# A nanobody on the strands of a Flavobacteriaceae polyketide cyclase family protein

The surface covered by this nanobody is formed mostly by β-strands, where valine, methionine and threonine side chains lie among charged ones. It belongs to a polyketide cyclase/dehydrase/lipid transport protein from Flavobacteriaceae, and the sequence used here may be a single domain of that protein.

Target sequence: MPSSKSNINVHQTILVDAGINEVWKALAEDFDKIGEWSSGVNHSEGFGEPVNGSLCGERACKINAPGFSNAKERITVYDKNSYMLSYDLYEGVPSFVKSAEITWMLMPIKEKTQMRVVSKMRATGLLGFLMRGFMRSSTKNALRSMCEELAYYIENNKPHPKKMKAIEKFNKKKK

Starting nanobody: DVQLVESGGGLVQPGGSLRLSCAASESIFDINLLAWYRQGPGEQRELVAVIITEDFTNYADSVKGRFTISRDNAKNMVYLLMSNLRPEDTAVYYCNRRTTSPWGQGTQVTVSS

Predicted complex (target, then binder):
Amino acid sequence: MPSSKSNINVHQTILVDAGINEVWKALAEDFDKIGEWSSGVNHSEGFGEPVNGSLCGERACKINAPGFSNAKERITVYDKNSYMLSYDLYEGVPSFVKSAEITWMLMPIKEKTQMRVVSKMRATGLLGFLMRGFMRSSTKNALRSMCEELAYYIENNKPHPKKMKAIEKFNKKKK
Amino acid sequence: DVQLVESGGGLVQPGGSLRLSCAASESIFDINLLAWYRQGPGEQRELVAVIITEDFTNYADSVKGRFTISRDNAKNMVYLLMSNLRPEDTAVYYCNRRTTSPWGQGTQVTVSS
């Protein structure tokens, strides 16, 4: 096995008090609208050719995190019938991160929706090896926040308080 | 530039079993997502099973409990073990890493009473 590569796998599961099509709409159909609900994204915009019935193929995000400013993500799997969305982050990663891929899978559980997300990142080199614990922790926290904020957004039809605070902070800097 | 070649299809009776194989031309160790798709006559291609890591799999509702996806990174192989086959499982089966990647020739599975 390549000794200079580090695989960072993180997953999160959350139960959303909403029907599966409502969750799919917010997560996948509105792929380009992540900036409306995620505190980690100040602005988002869709582009690129549709993938298997999606509305766009890619999104550009203005990232609200230290060391990042812009990110681009490209849909690699879009399947409404099985409620699966996968995309990779191909721009805006640190140089020691060689790949970052996110997969979301939805399953109906009675009147609610189980939302599972899996992140797989591959880091290389000495810096990738040294940073792997930090990257795992940061990614785990980011995924948890994303799941909680998306669930809140769907369940309450308004952004999570953490997103509202991020919006206020961003608007103050503009003045 | 990874080439994926499907094999193992054939004619089988209802209730039978079949194992499909997907051989990669290069190492699949660094490939995150591998999946099996199928396309029946006159139908759109649909996702059947996906494996992201050794521990994370997902299946279409129509095949849950009957099909098992697996990967062998050392042999650069992906497998689909199909059990209790039904006529509606008749399709060309494809192995791919992304819906945006080129499709191979596929392997025909025919379940006939």

All structures here are computed, and each effect is judged from the modelled interface rather than measured. Residues are numbered sequentially along each chain, not by an antibody scheme. Mutations are always in the binder, and each candidate is built from and compared with the running best, initially the starting nanobody.

## The binding loops across the strands

Problem: What happens when Asp30Asn, Ile52Val and Thr99Asp alter all three binding loops, CDR1, CDR2 and CDR3?

Solution: The predicted effect is negative. In the starting binder, Asp30 forms a salt bridge with target Arg122, Ile52 rests on target Thr103, and Thr99 hydrogen-bonds to the backbone of target Thr76. The candidate cannot be placed reliably on the target, and no single mutation can be blamed.

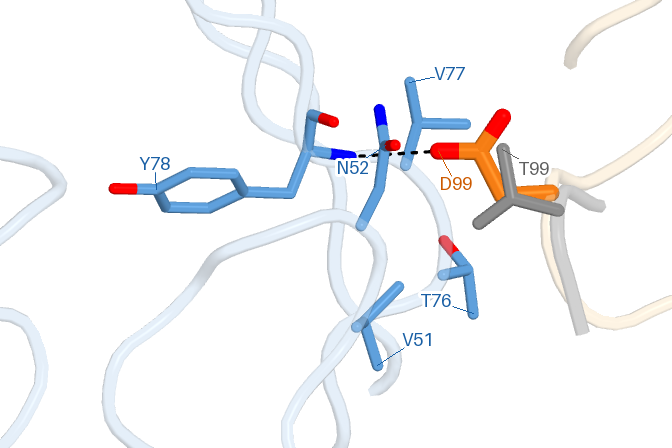
Thr99Asp beside target Thr76, Val77 and Tyr78, with the old side chain in gray, the new one in orange and target residues in blue. Each close-up shows one of several predicted models, with close polar atoms joined by dashes; the text counts only contacts that most of the models share.

Problem: How does Phe56Ser, which swaps a CDR2 ring for a small polar group, fare?

Solution: It is predicted to be damaging. Binder Phe56 lies against target Arg116 and Val118, and with serine there is no dependable model of the complex. Serine is probably too short to cover that surface.

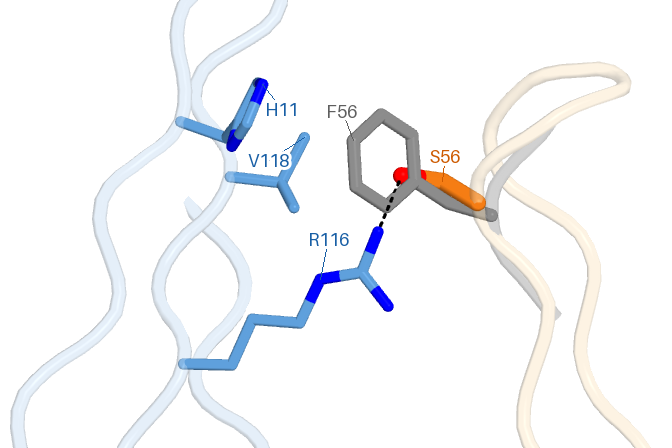
Phe56Ser near target His11, Arg116 and Val118.

Problem: What does Arg98Trp do in CDR3?

Solution: Its predicted effect is negative. Binder Arg98 leans on target Thr76 and forms a salt bridge with target Asp88. A rigid, neutral tryptophan may suit this polar spot poorly, although the candidate's position is too uncertain to show how.

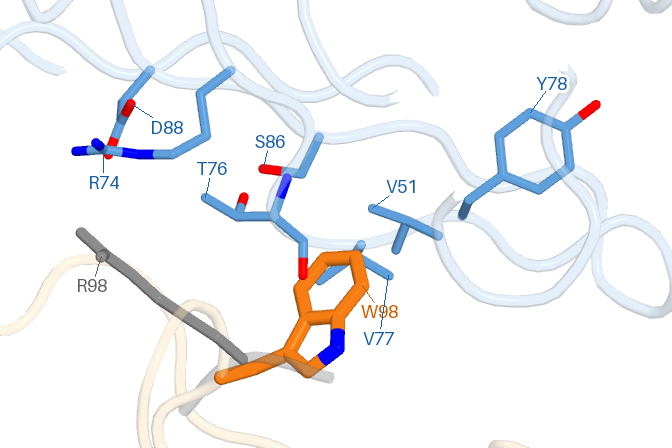
Arg98Trp laid onto the earlier design's pose, near target Arg74, Thr76 and Asp88.

Problem: What follows from combining Asp30Asn, Leu33Ile and Thr99Arg?

Solution: The combination is predicted to be damaging. It removes the charge facing target Arg122, reshapes the side chain on target Val77 and Met84, and puts a long positive residue beside target Thr76. With no trustworthy arrangement to inspect, the cause stays open.

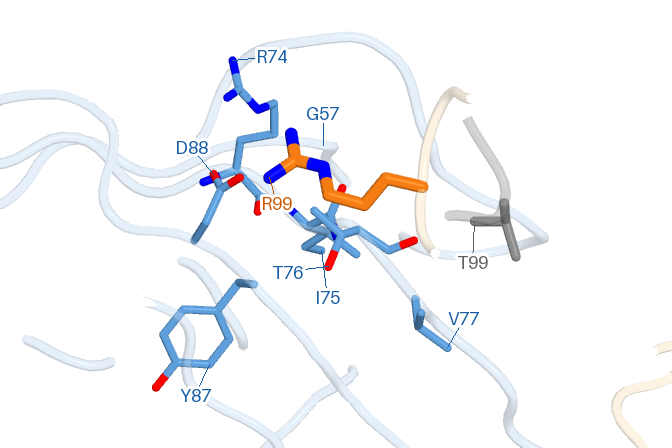
Thr99Arg overlaid on the earlier design's pose, near target Arg74, Thr76 and Asp88.

Problem: And if Asp30Asn comes with Ile52Leu and Phe56Trp?

Solution: Here the predicted effect is negative, so the starting nanobody remains the running best. The CDR2 mutations keep hydrophobic side chains where the binder meets target Thr103, Arg116 and Val118, but change their shapes. The new contacts cannot be modelled with confidence, so they offer no explanation.

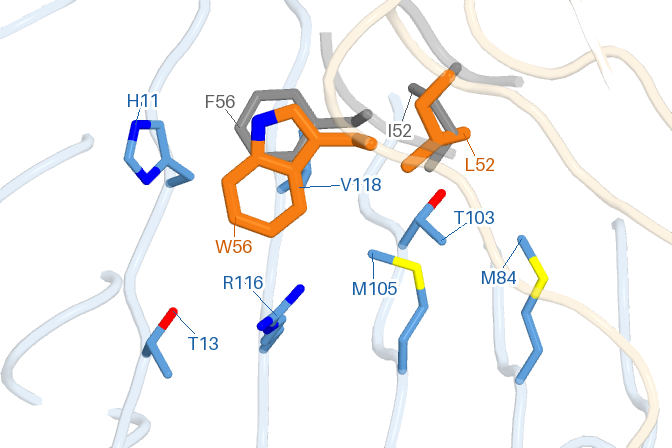
Phe56Trp and Ile52Leu near target His11, Thr103, Met105, Arg116 and Val118.

## CDR1 and the surface around target Lys120

Problem: What is the effect of trading an amide for an aromatic ring with Asn32Phe?

Solution: The mutation is predicted to be advantageous and joins the running best. Binder Asn32 hydrogen-bonds to target Glu101 and Lys120. Phenylalanine gives up those bonds but still touches both residues, and it spreads onto target Ile102, Thr103 and Val118. The broader packing probably outweighs the lost bonds: even charged side chains have carbon stems on which a ring can lie.

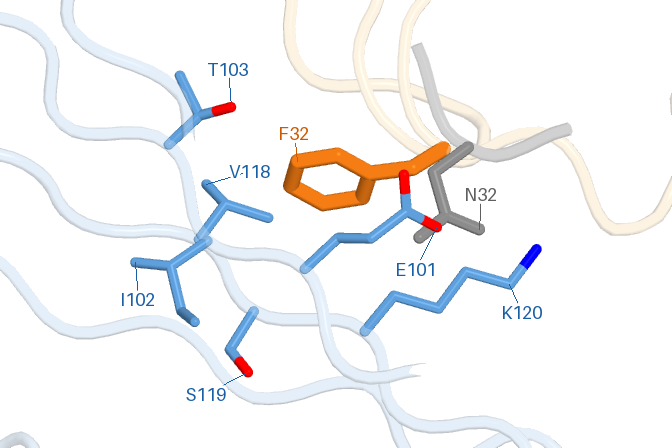
Asn32Phe against target Glu101, Thr103, Val118 and Lys120.

Problem: How does the interface respond to the charge reversal Asp30Lys?

Solution: The reversal is predicted to be damaging. In the running best, binder Asp30 forms a salt bridge with target Lys5, makes a backbone hydrogen bond to target Lys120 and touches target Arg122. The lysine candidate finds no convincing placement, plausibly because these positive neighbours repel it.

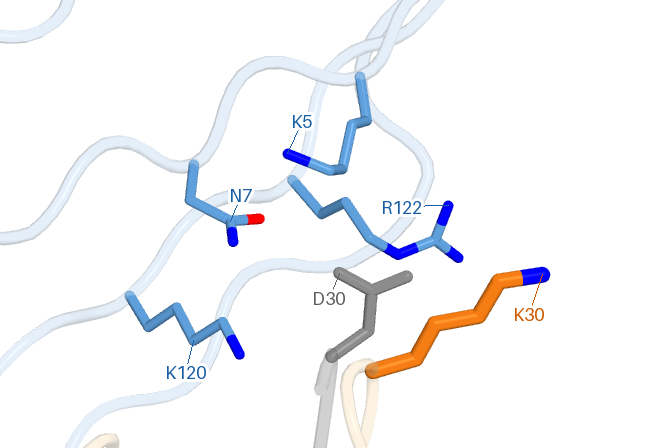
Asp30Lys among target Lys5, Asn7, Lys120 and Arg122.

Problem: What about Phe29Ser, one position earlier in the loop?

Solution: The predicted effect is positive, and Ser29 is carried forward. Binder Phe29 only grazes target Asn7 and Lys120, and serine keeps just a faint contact with the latter. The contacts do not explain the gain, though shedding a little-used hydrophobic ring may help the loop settle.

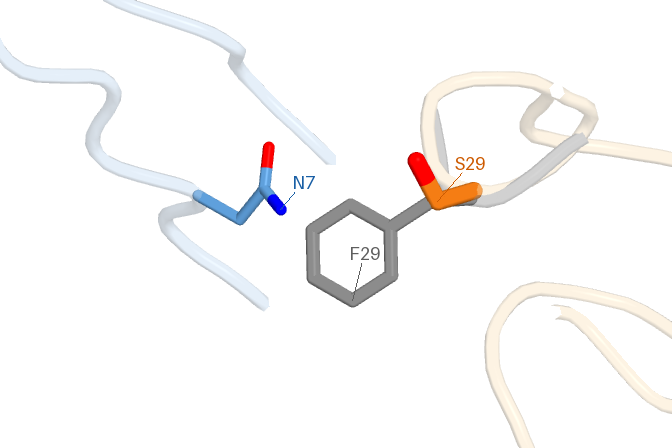
Phe29Ser near target Asn7.

## The strand around target Thr76 and the neighbouring surface

Problem: How do Asp30Asn, Ile52Val and Thr99Asp fare now that the binder carries Ser29 and Phe32?

Solution: They are predicted to be tolerated, with no clear gain, and are not kept. Binder Asn30 lacks the salt bridge to target Lys5, while Val52 keeps target Val118 but lets go of target Thr103 and Met105. Binder Asp99 retains the backbone pairing with target Thr76, rests on target Val77 and hydrogen-bonds to the backbone of target Tyr78. Among other shifts, binder Arg98 loses its salt bridge to target Asp88, so gains and losses may cancel. The same trio is damaging in the starting nanobody's model, which shows how much context matters.

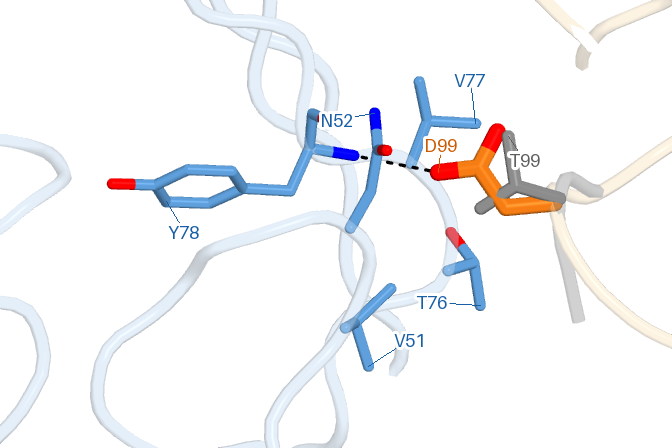
Thr99Asp alongside target Val51, Thr76, Val77 and Tyr78.

Problem: What if Ile52Val and Thr99Asp are joined by Phe56Tyr instead?

Solution: The predicted effect is strongly positive, and all three mutations enter the running best. Binder Tyr56 keeps the ring's contacts with target His11 and Val118 and adds a hydrogen bond to that histidine. Binder Val52 touches target Thr103 and Val118 but no longer target Met105, and binder Asp99 again reaches target Val77 and the backbone of target Tyr78. Binder Asn58 also gains a hydrogen bond to the backbone of target Ser82. The added polar bonds may account for the gain, but this candidate alone cannot divide the credit.

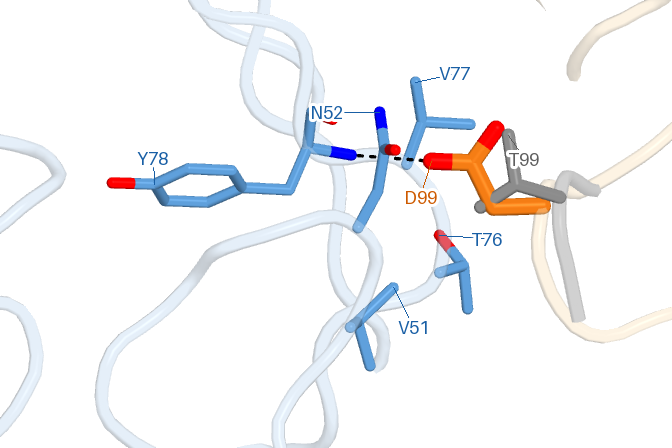
Thr99Asp next to target Thr76, Val77 and Tyr78.

Problem: Where do Leu33Val, Asp99Phe and Thr100Asn take the design?

Solution: Together they are predicted to be severely damaging. Binder Leu33 sits on target Val77 and Met84, whereas the shorter valine only brushes target Val77 and Ser86. Binder Phe99 keeps the backbone pairing with target Thr76 but turns to target Val51 and Asn52, losing the bond to target Tyr78. Binder Asn100 exchanges contact with target Val51 for a hydrogen bond to the backbone of target Glu49. Farther away, binder Tyr56 parts from target His11, suggesting that the disturbance spreads across the interface.

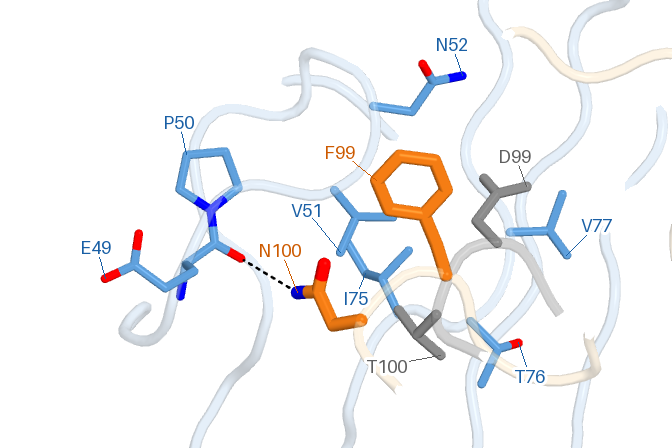
Asp99Phe and Thr100Asn near target Glu49, Val51, Asn52 and Thr76.

Problem: What comes of the aromatic set Phe32Tyr, Leu33Phe and Asp99Phe?

Solution: The predicted effect is large and negative. The set adds a hydroxyl to the ring lying on target Thr103 and Val118, enlarges the residue against target Val77 and Met84, and removes the aspartate bonded to target Tyr78. Crowding is a possible cause, but no reliable complex emerges to confirm it.

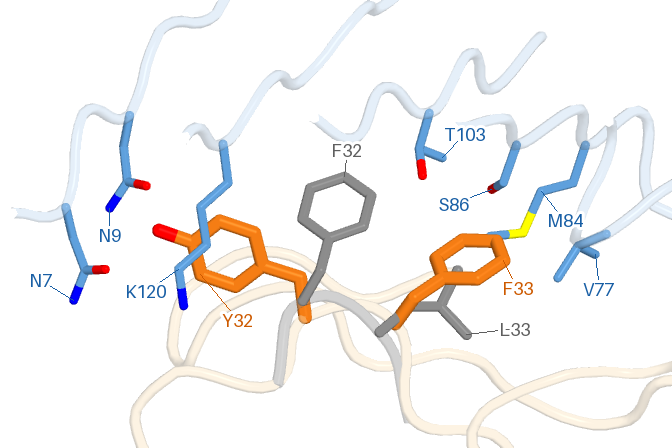
Phe32Tyr and Leu33Phe laid onto the earlier design's pose, near target Val77, Met84, Thr103 and Lys120.

## Loop positions toward target Lys5, His11 and Asp88

Problem: What does Asp30Asn do on its own?

Solution: Its predicted effect is neutral, and the running best keeps Asp30. Asparagine still touches target Arg122 but loses the salt bridge to target Lys5 and the backbone hydrogen bond to target Lys120. The negative charge therefore seems dispensable here, even though lysine at this position fares poorly.

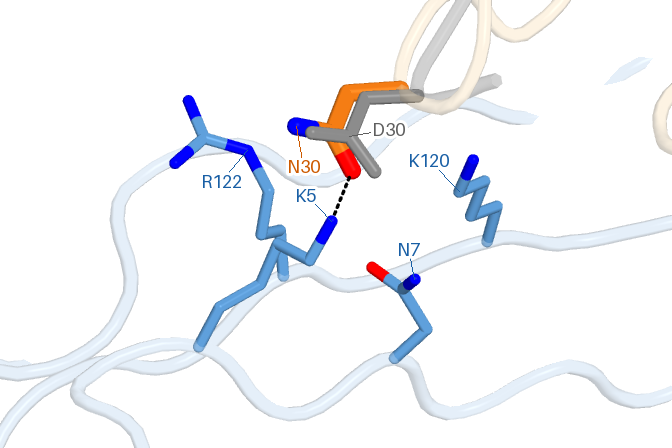
Asp30Asn among target Lys5, Asn7, Lys120 and Arg122.

Problem: What happens when Tyr56Phe takes the hydroxyl off the CDR2 ring?

Solution: This is predicted to be highly damaging. Phenylalanine touches target His11, Met105, Arg116 and Val118, yet cannot make tyrosine's hydrogen bond to the histidine. Binder Arg98 also loses its salt bridges to target Asp88 and Glu101. This candidate isolates the hydroxyl, which may hold the binder in an orientation that suits distant contacts too.

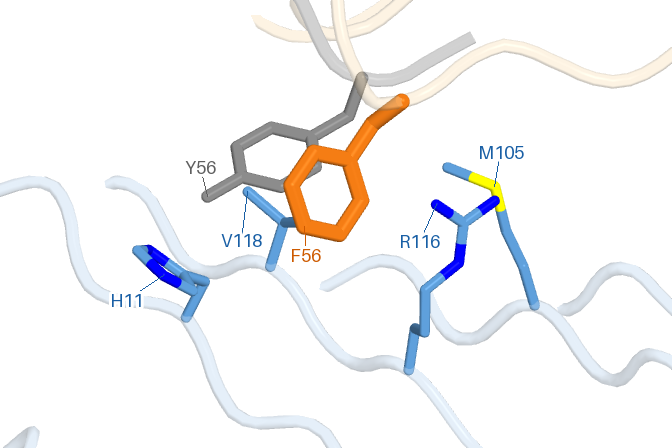
Tyr56Phe against target His11, Met105, Arg116 and Val118.

Problem: How does the larger ring of Tyr56Trp compare?

Solution: The predicted effect is strongly negative. Tryptophan covers the same target residues as phenylalanine and, despite its ring NH, makes no hydrogen bond to target His11. The salt bridges of binder Arg98 disappear again, as does the backbone bond from binder Asp30 to target Lys120. A well-placed polar group appears to matter more than ring area.

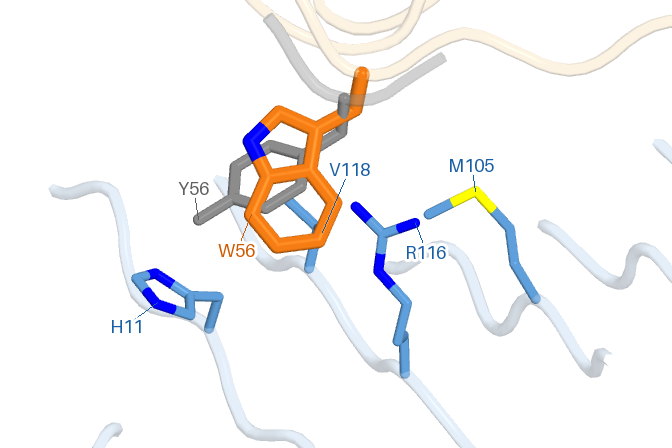
Tyr56Trp against target His11, Met105, Arg116 and Val118.

Problem: What results from lengthening the adjacent acid with Asp55Glu?

Solution: The mutation is predicted to be tolerated, leaving the running best unchanged. Neither side chain makes a lasting contact with the target and the charge is the same, which probably explains the lack of effect.

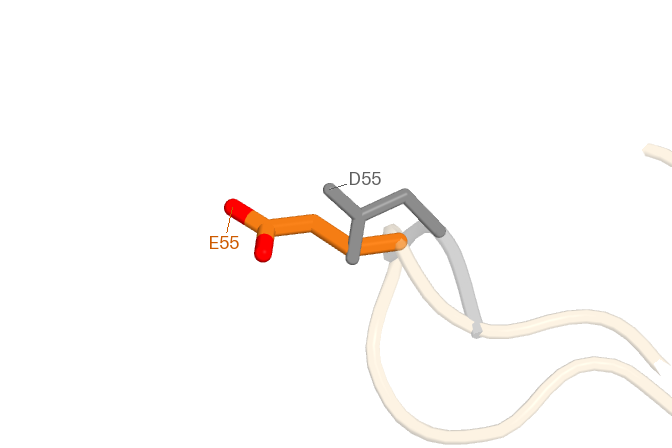
Asp55Glu, with no target residue close enough to be drawn.

Problem: How does a candidate with Asp30Asn, Val52Thr and Arg98Tyr behave?

Solution: It is predicted to be severely damaging. The modelled binder sits in a different place: its Asn30 skims target Gly67, its Thr52 meets target Met131 and Phe134, and its Tyr98 lies on target Pro94 and Phe96. Losing the arginine's salt bridges, or bringing a polar group toward target Val118, could disfavor the original site, but these causes cannot be separated.

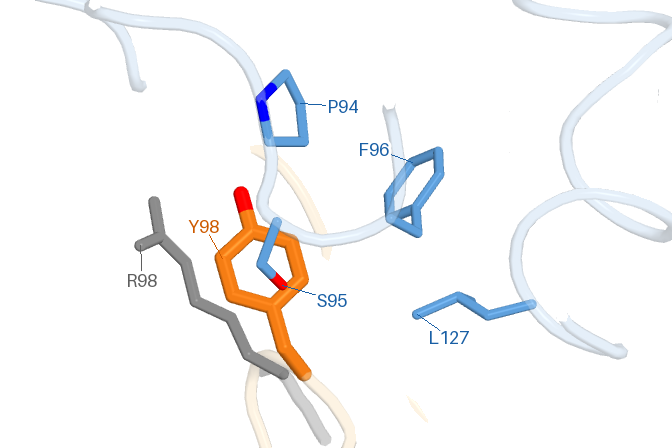
Arg98Tyr, with the old binder laid onto the new pose, near target Pro94, Ser95, Phe96 and Leu127.

## The whole interface

The best design overall carries Phe29Ser, Asn32Phe, Ile52Val, Phe56Tyr and Thr99Asp. Their combined predicted effect is strongly positive relative to the start, and the interface is modelled with confidence.

Final nanobody: DVQLVESGGGLVQPGGSLRLSCAASESISDIFLLAWYRQGPGEQRELVAVIVTEDYTNYADSVKGRFTISRDNAKNMVYLLMSNLRPEDTAVYYCNRRDTSPWGQGTQVTVSS

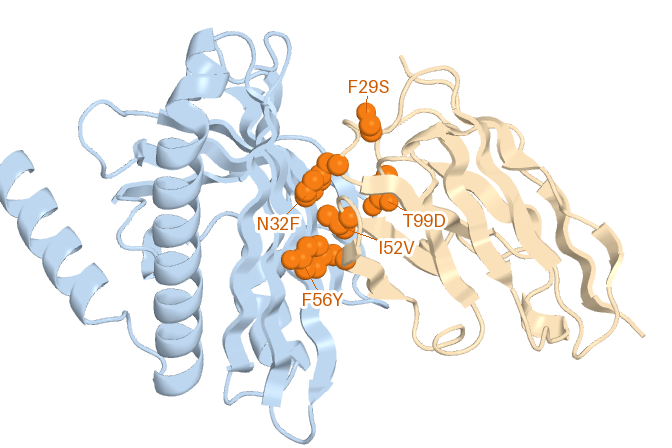
The final complex, with the target in pale blue, the binder in pale orange and the side chains that differ from the start as orange spheres.

The predictions most clearly favor two aromatic residues on the binder: phenylalanine at 32, spread over the target strands around Thr103 and Lys120, and tyrosine at 56, hydrogen-bonded to target His11. They also favor keeping binder Arg98 near target Asp88 and Glu101, and prefer serine to phenylalanine at binder position 29.

Support is less direct for positions changed only in combination. There the favored binder has aliphatic side chains at 33 and 52, with leucine on target Val77 and Met84 and valine on target Thr103 and Val118, plus an aspartate at 99 that bonds to the target backbone at Thr76 and Tyr78.

On the binder, position 30 accepts aspartate or asparagine, and position 55 takes either acid. The predictions argue against lysine at 30, aromatic replacements at 98, serine or a ring without tyrosine's hydroxyl at 56, and combinations that resize Leu33 while placing phenylalanine at 99.